Engineer: Which surface does the binder cover? The target is a bacterial aromatic oxygenase small subunit, with this sequence: MPNIPLTIELKSEVEQLLNSYVQCIDDDDLEHWPDFFTEDCLYQIIPRENHEIGLPTAVIWCDSRGMLADRVTALRHANVYQVQWYRHIISNPMISTEDGETFHVQSNYAVFKTCNDGESSVYNVGRYVDEIVRDEGVLKFKKRSAIYDTHRITTLMVIPI

The starting 84-residue minibinder is: MKEVKLETEKYLMVFKILEASLGRPPEKRLVQIEIFRKDEDGKLELAAYYERSGKMAKEMLKYLNSLSKKKKEEVIEELVAINQ

Folding the sequences together gives this model.
Amino acid sequence: MPNIPLTIELKSEVEQLLNSYVQCIDDDDLEHWPDFFTEDCLYQIIPRENHEIGLPTAVIWCDSRGMLADRVTALRHANVYQVQWYRHIISNPMISTEDGETFHVQSNYAVFKTCNDGESSVYNVGRYVDEIVRDEGVLKFKKRSAIYDTHRITTLMVIPI
Amino acid sequence: MKEVKLETEKYLMVFKILEASLGRPPEKRLVQIEIFRKDEDGKLELAAYYERSGKMAKEMLKYLNSLSKKKKEEVIEELVAINQ
């Protein structure tokens, strides 16, 4: 129950993971995006307000690295001929651990989209709630939930958040 | 089974297996779930979108099929509201 103090080195490693993750997406290096997750991971995109209706209410619920890879394959098969650039801005993370093995991490995010007309707009805003573990010496997401503030319907095939 | 449909008075809900995931075991496939609202002319408008593993999609379909017609409509309406 009590939190264990974190070393500067561990904080730096967590921050590097978070920055590398968003840079991977923003550089359109999506083939490596699943590599940030453990094999039996959970990736969720969740509206800020959840309701009890007898079903999980996350919009996106991917419960394996394989599902993430399949999303990338499908995205690459879609004929997207409109150039769009994405840019994540993330806050300094809040990091805690009760056992030194699972790291609970929260950070705020804003993702901007820039289209061919040069106009930048807000694509998505919210908070990451993460469980990060060491997988064969490397920090990876066991769980990443993007809890978004935006209530608008998005497109069917979207880049990762 | 590539596509399963569930229809109520106001909605059409379509469960589709993502083709890129067909090489996976059924429980690990990616299932796209589209909920369409029917307008006055019977035309369909996409109102909500969800993604689930094959395992979860199967459980979701089982749960929805267990509900009364009225309750099924209410649950689908809430799924649409969450996506708004």

Analyst: It covers the target's strand from V59 to C62, the helix from G66 to A74, and neighbouring loops, including the one carrying L156. Every structure and binding effect here is computed, not measured. Each mutant is compared with the template, the best binder so far.

Engineer: Would L18I, S53N and K58R in the binder be expected to raise or lower binding?

Analyst: Raise it, most likely, so this mutant becomes the template. Loop residue I18 keeps target A74 but loses D70. On the strand, N53 hydrogen-bonds to target D63 and touches M67, as serine did, while helix position 58 makes no lasting contact. Binder L30 gains target D70, and binder Y49 gains I60. That extra packing may help, but no single mutation can take credit.

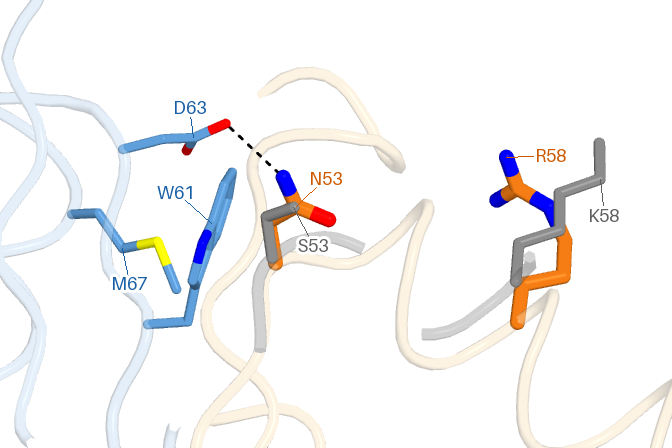
S53N and K58R with target W61, D63 and M67; old side chains are gray, new ones orange and target residues blue. Dashes in these pictures mark polar contacts in a single prediction; the text counts only contacts that most of the models share.

Engineer: Are A20I, L46V and Y49M bad news for binding?

Analyst: Yes, predicted binding suffers badly. Helix position 20 still touches target D70 and T73, and strand position 46 has no steady partner either way. Y49 lay against target I60 and L156, whereas methionine reaches only L156. The broad ring may bridge those hydrophobic residues better, though the mutations aren't separated.

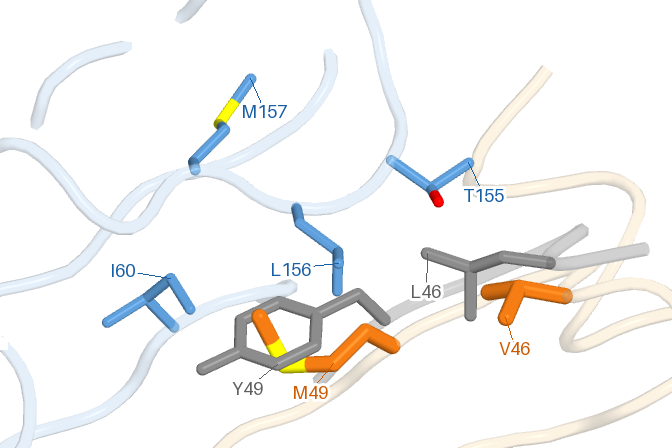
Y49M and L46V with target I60, T155, L156 and M157.

Engineer: Would ordering D41N with N83Q give me a better binder?

Analyst: Yes, a better one by prediction, and it is the new template. Loop position 41 stays off the interface. In the last helix, N83 only grazed target V59, Y148 and I153, while Q83 rests against V59 and I153. Glutamine's extra methylene plausibly supplies the reach, but removing the charge at 41 could also contribute.

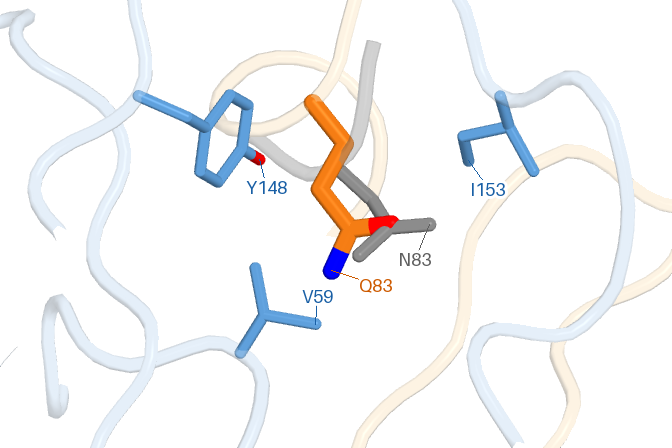
N83Q with target V59, Y148 and I153.

Engineer: How do M13I and Y63E alter the interaction?

Analyst: They leave the modelled interaction essentially unaltered, and the template stays. Neither binder position, 13 in a strand or 63 in a helix, holds a contact with the target in template or mutant.

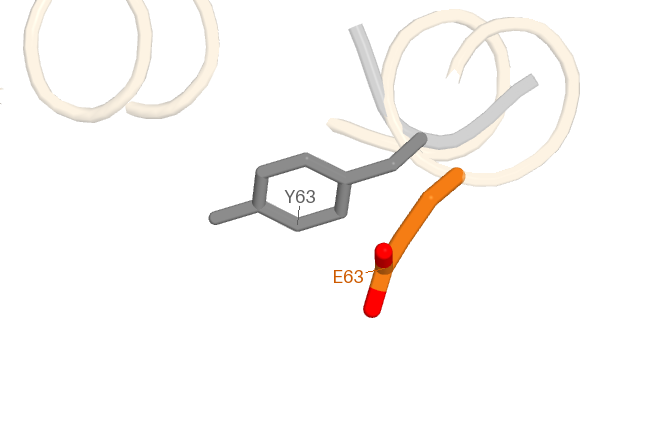
Y63E, with no target residue near enough to draw.

Engineer: Should L46F with E51Q raise or lower binding?

Analyst: Lower it, most likely. Strand position 46 touches target L156 with either side chain. Q51 keeps the backbone hydrogen bonds pairing its strand with target V59 and W61, but the salt bridge to target R71 becomes a hydrogen bond. Losing that charge attraction may outweigh binder Y49's new contacts with target I153 and M157, although F46 could share the blame.

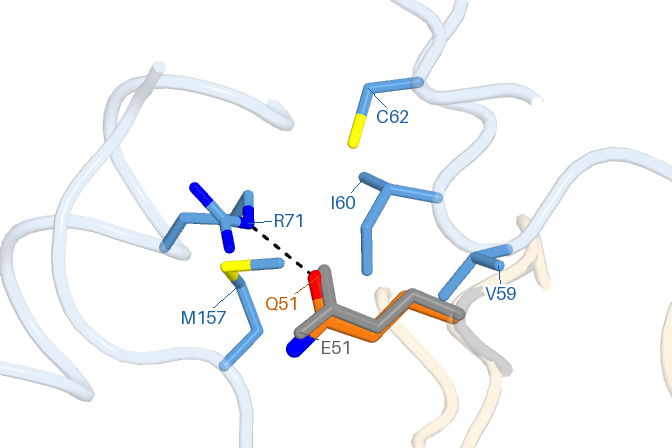
E51Q with target V59, I60, C62, R71 and M157.

Engineer: Do R24K, N53S and I82L spell trouble?

Analyst: Yes, predicted binding falls sharply. In the template, loop residue R24 forms a salt bridge with target D70 and hydrogen-bonds to the G66 backbone, N53 bonds to target D63, and helix residue I82 touches target H51. The mutant can't be placed reliably, so its contacts are unknown. Serine at 53 already made the same contacts as asparagine, which shifts suspicion to the others. Lysine may not span two partners as arginine's guanidinium does.

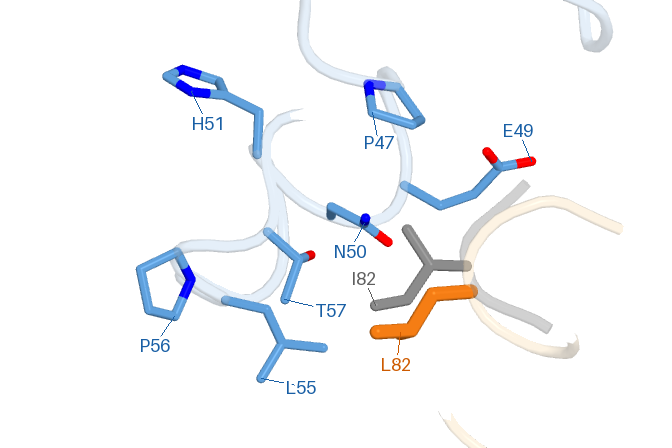
I82L with target P47, N50, H51, L55 and T57.

Engineer: Would G23K get me a better binder?

Analyst: Yes, it is predicted to be better, and it becomes the template. This helix position has no steady target contact as glycine or lysine. Binder I18 gains packing on target D70, T73 and A74, while binder A20 loses T73 and Q83 loses target I153. Replacing flexible glycine may settle this segment differently, but any such effect is indirect.

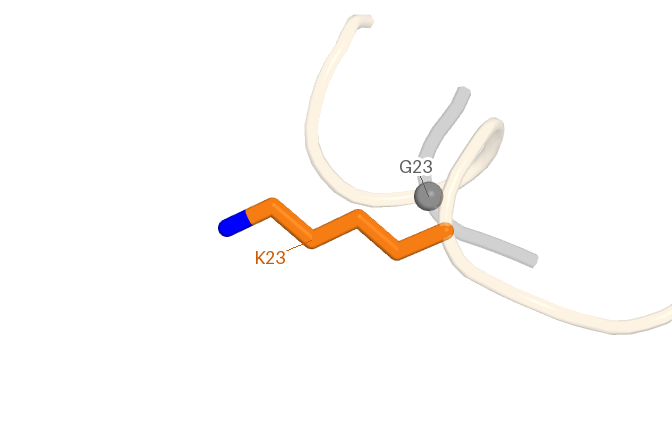
G23K, with no target residue near enough to draw.

Engineer: How does L30S change the interaction?

Analyst: The modelled interaction is diminished. From its strand, L30 nestles against target M67, D70 and R71. Serine adds a hydrogen bond to D70 but gives up the other two, and binder S21 loses its own bond to D70. A small polar group apparently can't replace leucine's cover over methionine and the arginine's aliphatic stem.

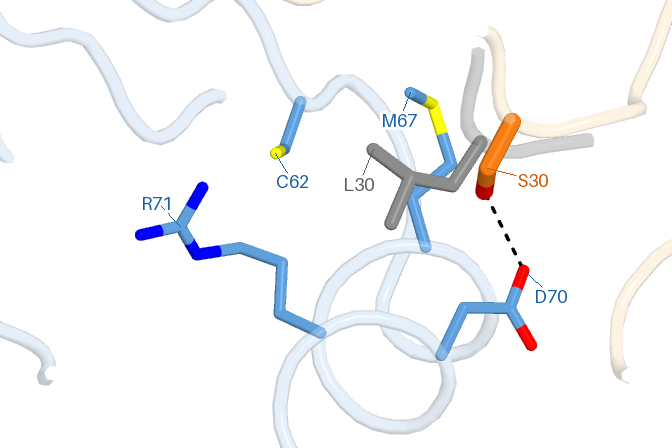
L30S with target C62, M67, D70 and R71.

Engineer: Would you expect R24Q with Q32Y to raise or lower binding?

Analyst: Lower it, most likely by a wide margin. Q24 hydrogen-bonds to target D70, but the salt bridge and the bond to target G66 disappear. Binder I18 also comes off the target helix. Strand position 32 only brushes the target with either residue, so losing arginine is the likelier cause.

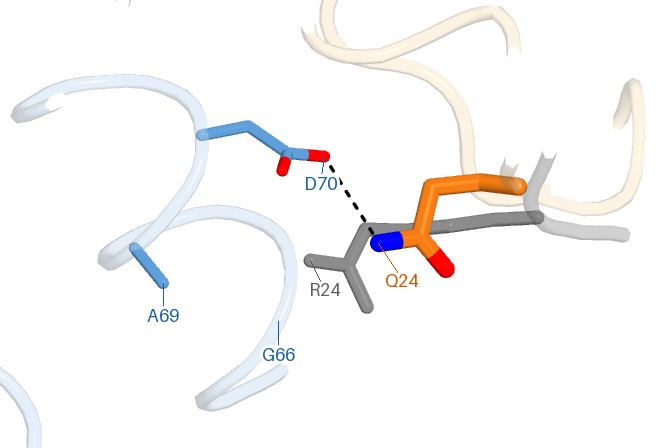
R24Q with target G66, A69 and D70.

Engineer: Is E27Q bad news?

Analyst: No, it's neutral in the predictions, and the template stands. This loop position only skims target D63, charged or not, so any repulsion there seems minor.

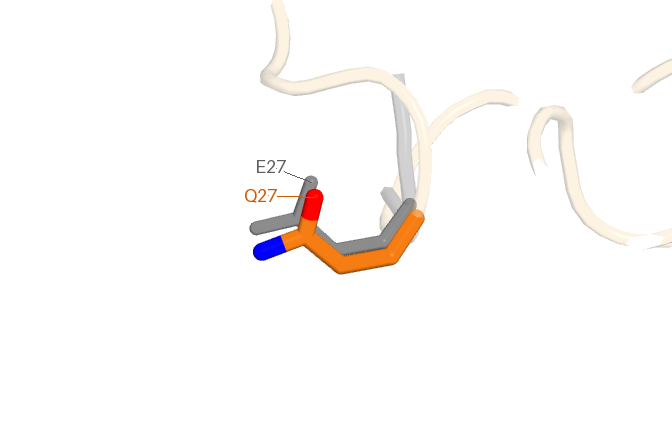
E27Q, with no target residue near enough to draw.

Engineer: Would ordering K28I, L30A and A48Q together improve my binder?

Analyst: No, expect a far worse one. In the template, loop residue K28 touches target S64, L30 covers target M67, D70 and R71, and strand residue A48 has no lasting partner. The mutant yields no trustworthy arrangement to compare. Shrinking L30 is a suspect, given the serine result, but isn't isolated here.

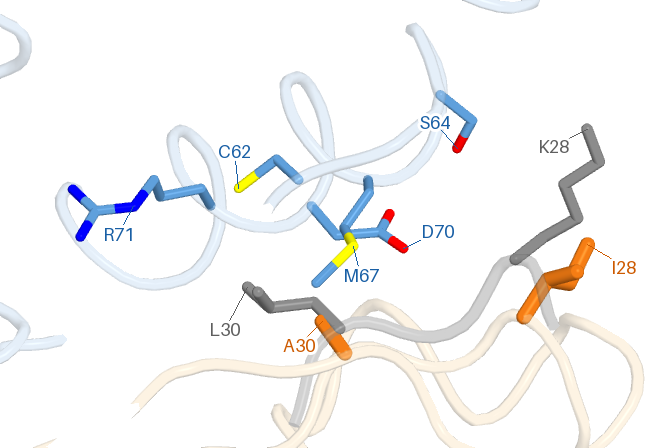
L30A and K28I with target C62, S64, M67, D70 and R71.

Engineer: What do L30N, Y49H and Q83L do to the interaction?

Analyst: They greatly diminish it in the model. N30 retains only target M67, H49 keeps target L156 but loses I60, and L83 touches target V59 as glutamine did. Binder I18 loses its packing too. More polar side chains at 30 and 49 probably cover these surfaces poorly, though their shares are unknown.

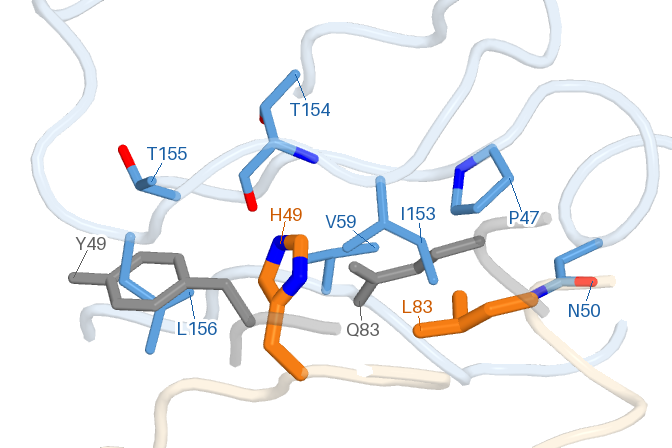
Y49H and Q83L with target P47, V59, I153, T155 and L156.

Engineer: Should E27K, R29Q and Q83L raise or lower binding?

Analyst: Lower it, most likely, and steeply. In the loop, K27 loses a faint contact with target D63, and position 29 still just grazes target M67. L83 now only skims target V59 and its neighbours, and binder I18 loses target T73. These modest shifts don't explain so large a drop.

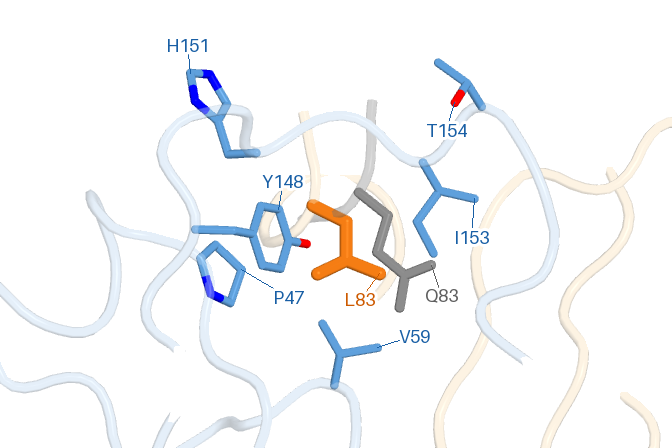
Q83L with target P47, V59, Y148, H151 and I153.

Engineer: Does E51Y hurt?

Analyst: Yes, predicted binding suffers heavily. Tyrosine preserves the backbone pairing with target V59 and W61 but loses both the salt bridge and the packing with R71. Binder Y49 also leaves target I60, and binder I18 leaves D70 and T73. As with glutamine, the missing negative charge is a likely cause, perhaps compounded by the ring's bulk.

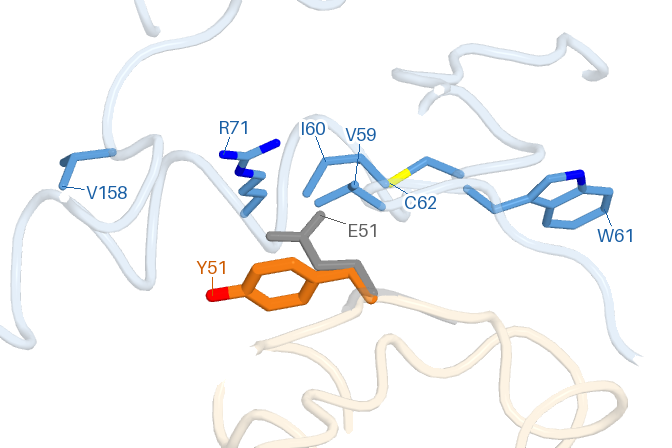
E51Y with target V59, I60, W61 and R71.

Engineer: Would Q84S buy me a better binder?

Analyst: No, about an equivalent one by prediction, so the template stays. This terminal residue hardly meets target H151 with either side chain.

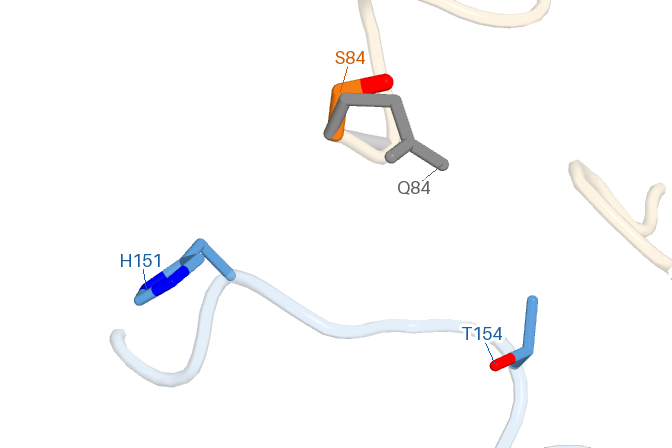
Q84S with target H151 and T154.

Engineer: Which design comes out best overall?

Analyst: The one carrying L18I, G23K, D41N, S53N, K58R and N83Q. It has a confidently modelled interface and is predicted to bind far better than the start. Its sequence is: MKEVKLETEKYLMVFKIIEASLKRPPEKRLVQIEIFRKDENGKLELAAYYERNGKMAREMLKYLNSLSKKKKEEVIEELVAIQQ

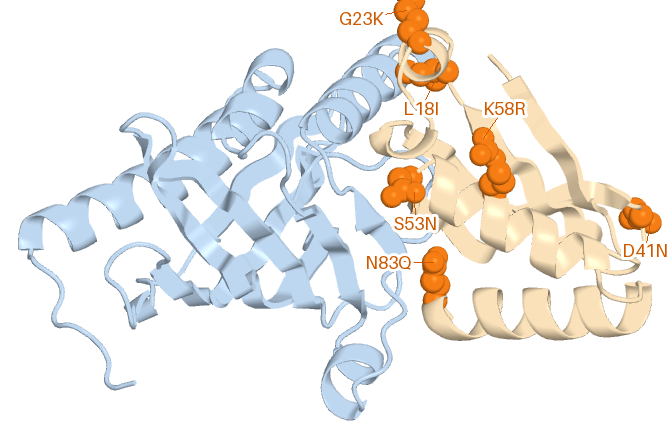
The final complex, with the target pale blue, the binder pale orange and side chains that differ from the start as orange spheres.

Engineer: So what does this target want from a binder?

Analyst: The predictions favor a strand paired with target V59 and W61, with glutamate at binder position 51 facing target R71, and leucine at 30 covering target M67, D70 and R71. Lysine is favored over glycine at 23, apparently indirectly.

With less certainty, because those mutations came in groups, they favor arginine at 24 for target D70 and G66, tyrosine at 49 across target I60 and L156, and glutamine at 83 against target V59. Binder I18 on the target helix and N53 bonded to target D63 add to the interface.

Avoid neutralizing either salt bridge or making 30 or 49 smaller or more polar, since replacement hydrogen bonds don't appear to compensate. Peripheral binder positions such as 13, 63 and 84 seem to offer little gain.